# A minibinder against diaminopropionate ammonia-lyase

How does a small protein cover a helix on which oily side chains sit right beside charged ones? This site on diaminopropionate ammonia-lyase from Pseudomonadota posed that problem: methionine and leucine favor burial, while the neighboring glutamates need water or polar partners.

The target: MSSSEVFNWKLSDYIFNKNYNFNRQKILDVCGEETIDDANKVISGWENYKPTPLLNFEKLSKTLKLKNIFYKDESQRFHLKSFKALGGAYAVEKVTKGNKDITISTATAGNHGRSVAWGSQRLGLNCKIFISEYVSEARAVEMRKLDADVIRVKGNYEKSLEACINESKANGWKIVQDVAWENYETVPKLTMAGYSMMIKEISTQTDQYITHVFLQAGVGGMASGAIAGIAKYFKRIPKIIIVEPENADCVLKSIDKGTLQKVDIKKESIMGGMSCGEVSLVPWKILKESVNCCTSVPDDNVAKTVAMLNNKYFCNEIIIGGECSTPGIISLISTCENNVVKKKLEINEKSNILIIGCEGDADEELYMNLLSKGSNQLSK

The starting binder, 68 residues long: MEYLLWDRETGRLYIFARLEDLRRFVRERFPGTREELFEDKERYSYHYIYRNGEAILVMLIRPPDYRR

Structure prediction before any mutation:
């Protein structure tokens, strides 16, 4: 990309956290430092485990006049094309404790379900996956190839979760879900401990001081897991920026008020895994005081960013990044074009940025549609 | 109608104006493969293209202004 190119991308909203107080031990206590250590030991021992690539967006960093932009490519996480593999599969292993008579259940519209199915398959466990009627048959077939029983439920995601809970109670199945509710916090903590592995890997893949981390958030699981990893594995603490869809900015709203805020989503974001109206209870314990800034971004640039990743706009590699891999890039670019935010975050030519590419083309139909749309936008 | 061909191994998307052009491209570039209809909906159809039992290409047929 040439230095004369103007993105003209804008943040939809931003706030700075008046309650910012990064405390390593307080953060580590949320998941339990022993659990984070166990996740590292267990996951690194899995067959075919290898770190995912840490790419350097040399073209983009030159355009934005930054030192480095690192991109953690979770599209290559095992064969599951998502960071979720680190959480769901780890949680399955921990809740079963070697007992092969346990049936695992979960409700999912996406990557969490595949992680649970794969984790169950690895251990020879029966697995029940509840999906809404709106989930594509391609995703259902993929989960069945992982030996899961896929149960399609009439209605939306909430109905599929209700059926999962009711059937699991009736049949004695062990629910592995990545969202916390009253008296259900242990499994979500396990998933977050698994996600911290992304940061463990990054800490060994570069000796650079990471100055800024952009973390996309739905209910906050990935972002809080990454922050736990930062607390554990980074020698120096970066500035941490949350990114959300403009229509589903519950973390931003909650941090702005200092207490959990529910957002009524009027229009679902195309970034479906982030289109969430409430922060999960366990992630909130970390996010409340650990993030410097929250930003929100519009859907408008998602397809174009998917295409830029694929078409080598950021580096000399073809990168398969799904819709939820785009917001960190969009927020970074938008921030660099906002002098107030850029200055306050101290983003400059010495900055080493970390972006999480959290997923690939796990939903192939959606990915192909976004890539096609974005490629058309780039040719105009 | 657009005829999209996704190469799972290279991460390249090819777009064709005519189905015959897509199928000729597959025959020439990916000899010995087998096309199988997976899903046929009112607004799109979805095909897998196999080599030795592995789906290495995905074909999507849809209108240009597609919405679900």
């Amino acid at each position: 990309m040439s230095s004369s190119e103007v993105f003209n991308w804008k943040l939809s909203d931003y706030i700075f956290n008046k309650n910012y107080n990064f405390n390593r031990q307080k953060i580590l206590d949320v998941c339990g430092e022993e659990t984070i250590d166990d996740a590292n030991k267990v996951i690194s021992g899995w067959e075919n485990y290898k770190p995912t690539p840490l790419l350097n967006f040399e073209k983009l960093s030159k355009t934005l006049k930054l030192k480095n932009i690192f991109y953690k490519d979770e599209s290559q996480r095992f064969h599951l094309k998502s960071f979720k593999a680190l959480g769901g599969a780890y949680a399955v292993e921990k809740v079963t404790k070697g007992n092969k008579d346990i049936t695992i259940s979960t409700a999912t519209a996406g990557n969490h379900g595949r992680s649970v199915a794969w984790g169950s398959q690895r251990l020879g466990l029966n697995c029940k996956i509840f999906i809404s009627e709106y989930v594509s048959e391609a995703r259902a077939v993929e989960m069945r190839k992982l030996d899961a029983d896929v149960i399609r439920v009439k209605g939306n995601y909430e109905k599929s979760l209700e059926a999962c809970i009711n059937e699991s109670k009736a049949n004695g199945w062990k629910i592995v879900q990545d969202v916390a509710w009253e008296n259900y916090e242990t499994v979500p903590k396990l998933t977050m401990a698994g996600y911290s592995m992304m940061i463990k890997e990054i800490s060994t893949q570069t000796d650079q001081y990471i100055t800024h981390v952009f973390l996309q958030a739905g209910v906050g699981g990935m972002a809080s897991g990454a922050i736990a990893g930062i607390a554990k594995y980074f020698k120096r603490i970066p500035k941490i920026i949350i990114v959300e869809p403009e229509n589903a900015d519950c973390v931003l709203k909650s941090i702005d008020k200092g207490t959990l805020q529910k957002v009524d989503i009027k229009k679902e974001s195309i970034m479906g895994g982030m289109s969430c109206g409430e922060v999960s209870l366990v992630p909130w314990k970390i996010l409340k005081e650990s993030v410097n800034c929250c930003t929100s971004v519009p859907d408008d640039n998602v397809a174009k960013t998917v295409a830029m990743l694929n078409n080598k706009y950021f580096c000399n590699e073809i990168i398969i990044g799904g819709e939820c891999s785009t917001p960190g890039i969009i927020s970074l670019i938008s921030t660099c074009e906002n002098n107030v935010v850029k200055k306050k975050l101290e983003i400059n030519e010495k900055s080493n940025i970390l972006i999480i590419g959290c997923e690939g083309d796990a939903d192939e139909e959606l990915y192909m549609n976004l890539l096609s749309k974005g490629s058309n936008q780039l040719s105009k | 109608m657009e005829y999209l061909l996704w190469d799972r191994e290279t991460g390249r998307l090819y777009i064709f104006a005519r189905l015959e052009d897509l199928r000729r491209f597959v025959r020439e570039r990916f000899p010995g493969t087998r096309e199988e209809l997976f899903e046929d909906k009112e607004r799109y159809s979805y095909h897998y293209i196999y080599r030795n039992g592995e789906a290495i290409l995905v074909m999507l047929i849809r209108p240009p202004d597609y919405r679900r």

All structures and binding outcomes here were computed, and none was checked by experiment.

Initially, the binder's sheet surrounded target Met368 with Leu4, Trp6, Leu13, Val58 and Leu60, while binder Arg8 formed a salt bridge with target Glu364. Each design was compared with its parent, the best design up to that point.

## Histidine in place of Phe38 and Tyr44

If both positions became histidine, predicted binding was comparable. On the third strand, Phe38 had rested against target Glu137, Ala138 and Val141, whereas histidine found no lasting partner. On the fourth, Tyr44 had leaned on target Glu365, which histidine only grazed. These aromatic contacts seemed dispensable, but the parent stayed.

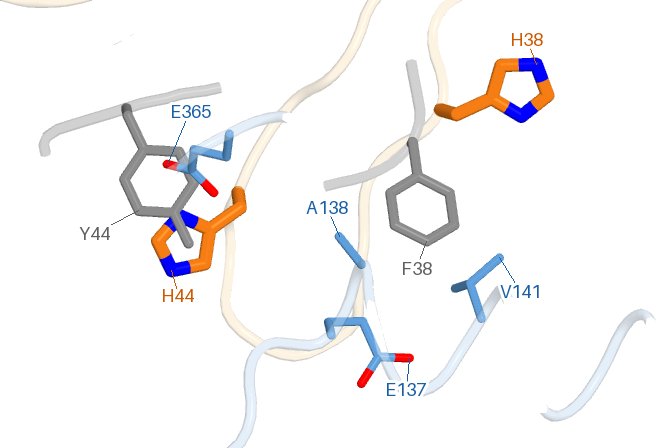
Histidine in place of Phe38 and Tyr44, with old side chains gray, new ones orange, and target Glu137, Ala138, Val141 and Glu365 blue. Only one of the repeated predictions is pictured each time, with dashes for its possible hydrogen bonds; the text counts only contacts that most of the models share.

## Phenylalanine in place of Arg67, glutamine in place of Arg68

Provided both substitutions were present, the binder's hold was expected to tighten. Neither arginine in the terminal loop had engaged the target steadily, and Gln68 did not either. Phe67, however, settled against target Ile270, Leu366, Asn369, Leu370 and Lys373. Covering this partly hydrophobic patch plausibly helped, although the ring was not tested alone. Both substitutions were carried forward.

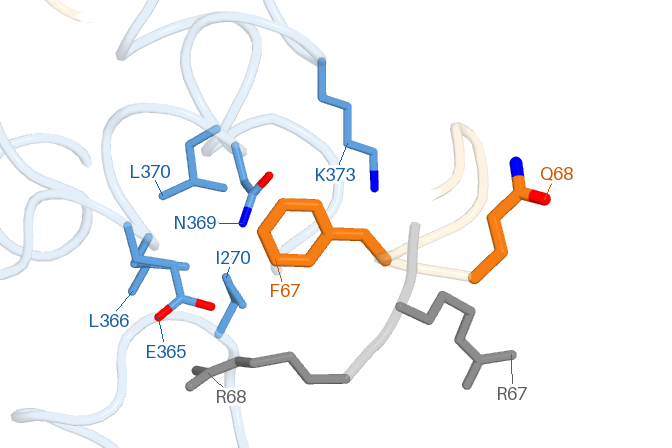
Phenylalanine and glutamine in place of Arg67 and Arg68, with target Ile270, Leu366, Asn369, Leu370 and Lys373.

## Arginine in place of Leu4

Relative to the parent, this arginine made a far poorer predicted binder. Leu4, on the first strand, had pressed against target Met368, and the variant had no reliable bound position. A long, charged side chain probably could not be accommodated in that nonpolar cluster. Leucine stayed.

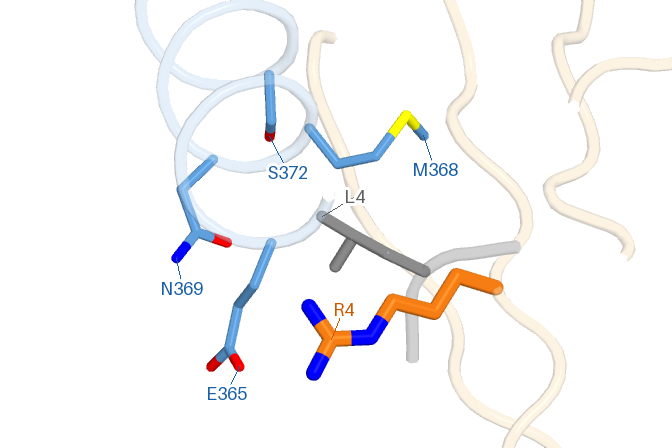
Arginine in place of Leu4, with target Glu365, Met368, Asn369 and Ser372.

## Alanine in place of Leu60 and Arg62, methionine in place of Phe67

If these three substitutions were made, modelled binding was much poorer. On the fifth strand, Leu60 had covered target Met368, and Arg62 had hydrogen-bonded to target Asn369 and Ser372. Alanine was presumably too short for either job, and methionine lacked the flat face Phe67 had offered its patch. The discarded variant could not be placed with confidence, and no single substitution could be blamed.

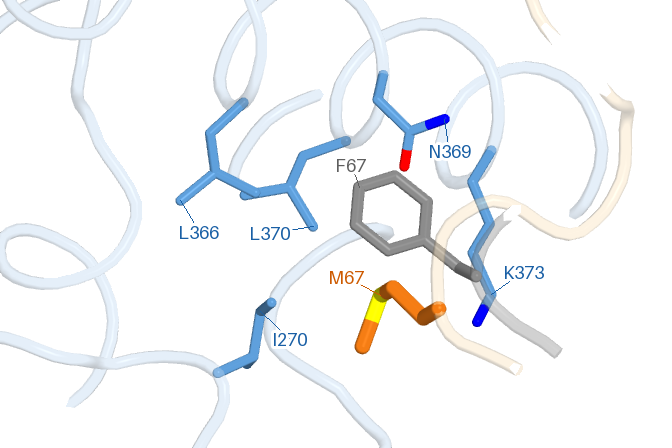
Methionine in place of Phe67, with target Ile270, Leu366, Asn369, Leu370 and Lys373.

## Glutamate in place of Tyr46, lysine in place of Leu60

With this pair present, the hold was predicted to loosen greatly. In the parent, Tyr46 on the fourth strand lay against target Glu365, and Leu60 against target Met368. No convincing complex emerged afterward. An acid facing an acid, a charge buried beside methionine, or both could have been responsible. Neither was kept.

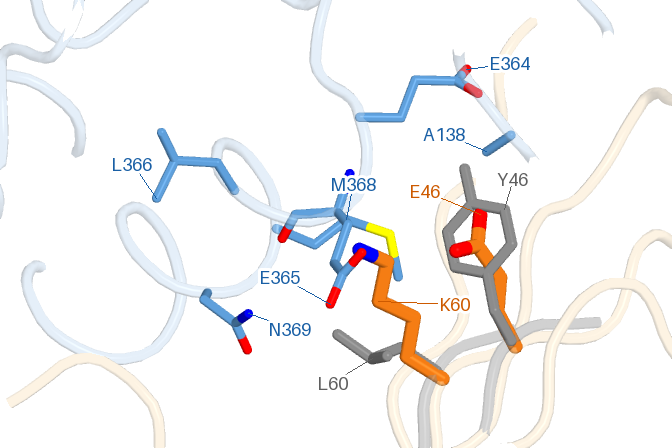
Glutamate and lysine in place of Tyr46 and Leu60, overlaid on the parent's pose, with target Glu364, Glu365 and Met368.

## Leucine in place of Tyr46

Compared with the parent, leucine here made a better predicted binder. The tyrosine's contact with target Glu365 disappeared, and leucine formed no steady replacement, so the contacts did not explain the gain. This design became the parent.

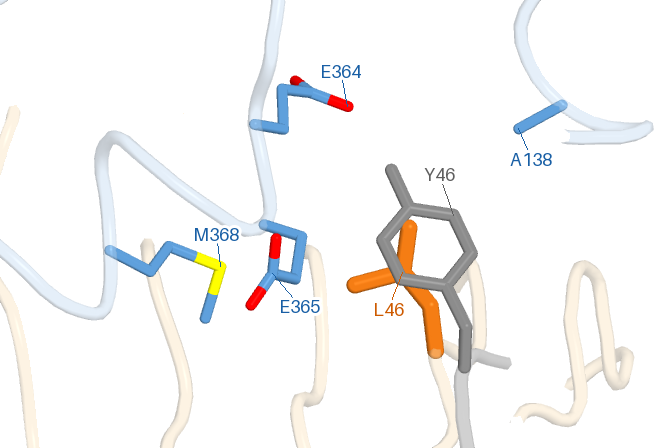
Leucine in place of Tyr46, with target Ala138, Glu364, Glu365 and Met368.

## Lysine in place of Arg8 and Met59, isoleucine in place of Phe38

If all three were introduced, binding was expected to be far poorer. Loop residue Arg8 had paired with target Glu364, Phe38 had covered target Ala138 and Val141, and Met59 on the fifth strand had just brushed target Met368. Without a dependable model of the new complex, the cause remained unresolved. The parent stood.

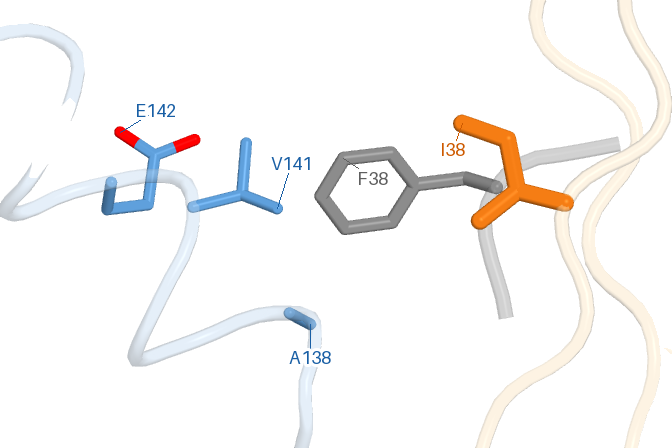
Isoleucine in place of Phe38, overlaid on the parent's pose, with target Ala138, Val141 and Glu142.

## Asparagine in place of Leu13

Once asparagine was present, the computed hold loosened sharply. Leu13, on the second strand, had spanned target Met368, Leu371 and Ser372. Asparagine retained only Leu371 and hydrogen-bonded to target Asn310 and Asn311.

The binder shifted, losing hydrogen bonds from its Arg62 and Tyr66 and bringing its Glu39 near the like charge of target Glu365. The new polar contacts apparently could not repay the lost packing, and leucine was retained.

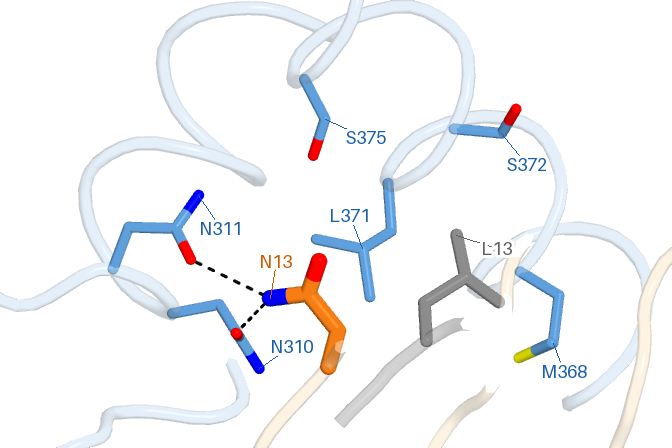
Asparagine in place of Leu13, with target Asn310, Asn311, Met368, Leu371 and Ser372.

## Phenylalanine in place of Leu5

Relative to the parent, this first-strand phenylalanine made a much poorer predicted binder. Old and new side chains both merely skimmed target Met368, leaving the loss unexplained by contacts. The larger ring may have strained the binder's own fold. It was dropped.

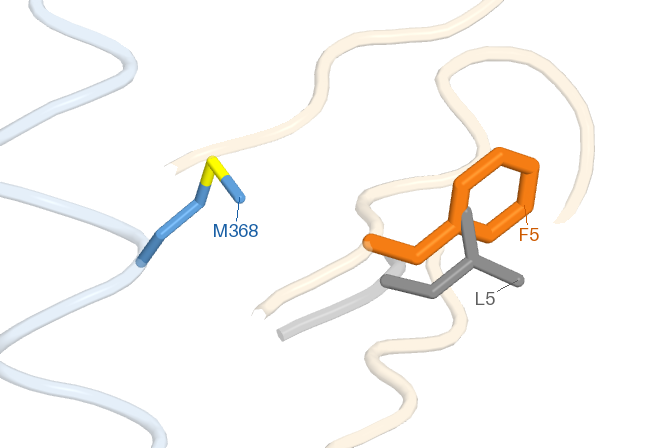
Phenylalanine in place of Leu5, with target Met368.

## Proline in place of Leu13, leucine in place of Val58, tyrosine in place of Phe67

If these were combined, predicted binding was poorer. Pro13 met target Asn310 instead of Met368, Leu371 and Ser372. Leu58, on the fifth strand, kept target Met368 and added Glu364, while Tyr67 kept target Lys373 but lost Asn369 and Leu370. The binder shifted much as it had with Asn13, suggesting that Leu13 helped set its position, though the three effects were inseparable. None was carried forward.

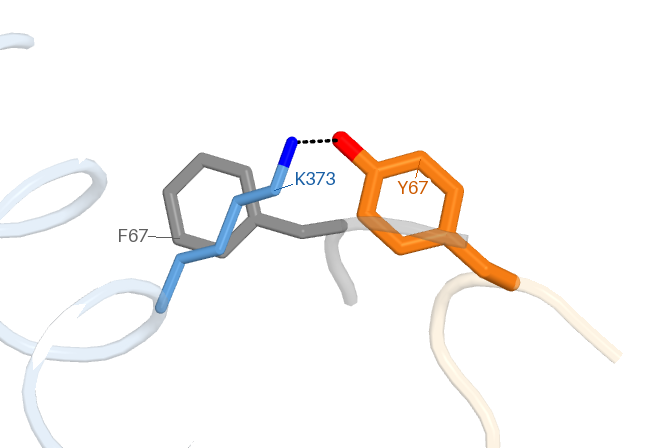
Tyrosine in place of Phe67, with the parent overlaid on the new pose beside target Lys373.

## Isoleucine in place of Phe38

Provided isoleucine came alone, the hold was predicted to tighten greatly. It kept target Ala138 and gave up Val141. Elsewhere, binder Arg8 gained a salt bridge to target Glu142 while approaching the like charges of Lys81 and Lys145, and binder Tyr66 lost its hydrogen bond to target Glu365.

Perhaps the smaller, strand-favoring side chain let the sheet sit better. This design became the parent, and it suggested that the earlier loss with Ile38 had involved one or both accompanying lysines.

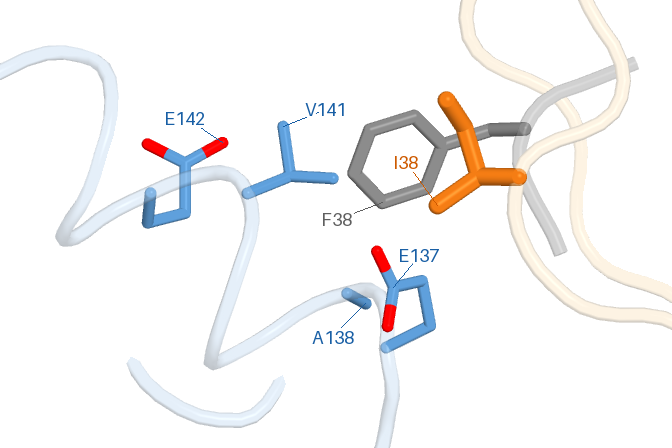
Isoleucine in place of Phe38, with target Glu137, Ala138, Val141 and Glu142.

## Lysine in place of Arg8 and Met59, arginine in place of Tyr48

Against the new parent, this trio made a poorer predicted binder. Lys8 kept the salt bridge to target Glu364 and exchanged Glu142 for Asp361. On the fourth strand, Tyr48 had hydrogen-bonded to target Glu142, whereas arginine reached the Ala138 backbone and paired with Glu364. Lys59, like methionine, scarcely met target Met368.

Binder Leu4 also lost contact with Met368, so weakened packing may have outweighed the new charge pairs. The parent remained.

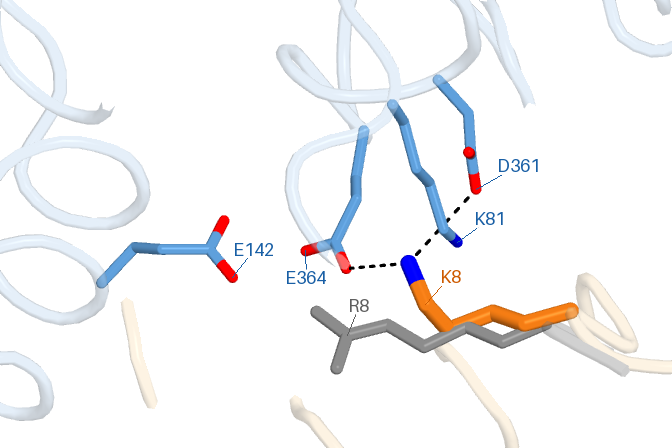
Lysine in place of Arg8, with target Lys81, Glu142, Asp361 and Glu364.

## Lysine in place of Arg8, glycine in place of Thr10, asparagine in place of Gly53

If these loop substitutions were made together, binding was expected to be better. Lys8 still paired with target Glu364 and stayed near Lys81, but left both Glu142 and the like-charged Lys145. Gly10 only grazed target Ile318, as threonine had, and Asn53 gained a faint contact with target Lys145.

Binder Tyr48 acquired a hydrogen bond to target Glu364, while binder Arg62 lost its bond to target Ser372. Reduced repulsion or altered loop geometry might have helped, but the credit belonged to the set, which was kept.

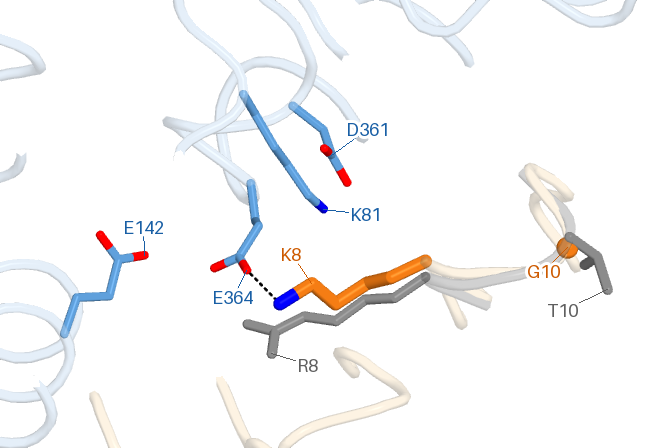
Lysine and glycine in place of Arg8 and Thr10, with target Lys81, Glu142, Asp361 and Glu364.

## The resulting design and what the predictions favored

That last design was the best overall, with a confidently modelled interface and far better predicted binding than the start. It carried Lys8, Gly10, Ile38, Leu46, Asn53, Phe67 and Gln68.

Its sequence: MEYLLWDKEGGRLYIFARLEDLRRFVRERFPGTREELIEDKERYSLHYIYRNNEAILVMLIRPPDYFQ

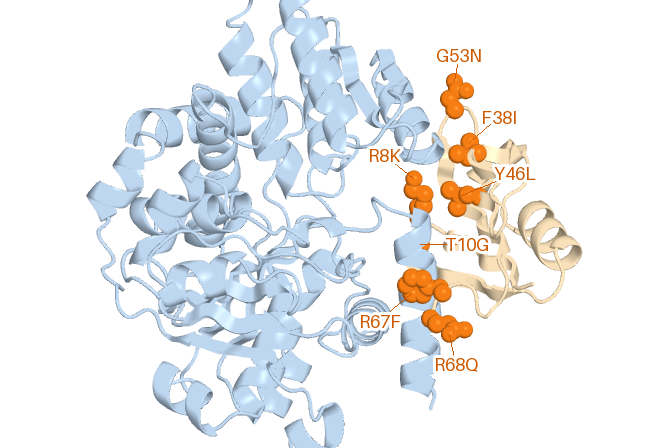
The final complex, with the target pale blue, the binder pale orange and side chains differing from the start as orange spheres.

The predictions favored a hydrophobic center around target Met368, supplied by binder Leu4, Trp6, Leu13, Val58 and Leu60. Beside it, they favored isoleucine at binder position 38 against target Ala138, leucine at 46, and a tail carrying Phe67 over target Ile270, Leu366 and Leu370.

Polar partners lined the rim: binder Lys8 and Tyr48 met target Glu364, binder Arg62 met target Asn369, and binder Glu39 met the backbone of target Glu137 and Ala138.

The predictions disfavored charged or polar replacements in the central cluster, phenylalanine at position 5, and the combinations containing Lys59 or trimming Leu60 and Arg62. Added hydrogen bonds and salt bridges did not rescue designs that lost packing around target Met368.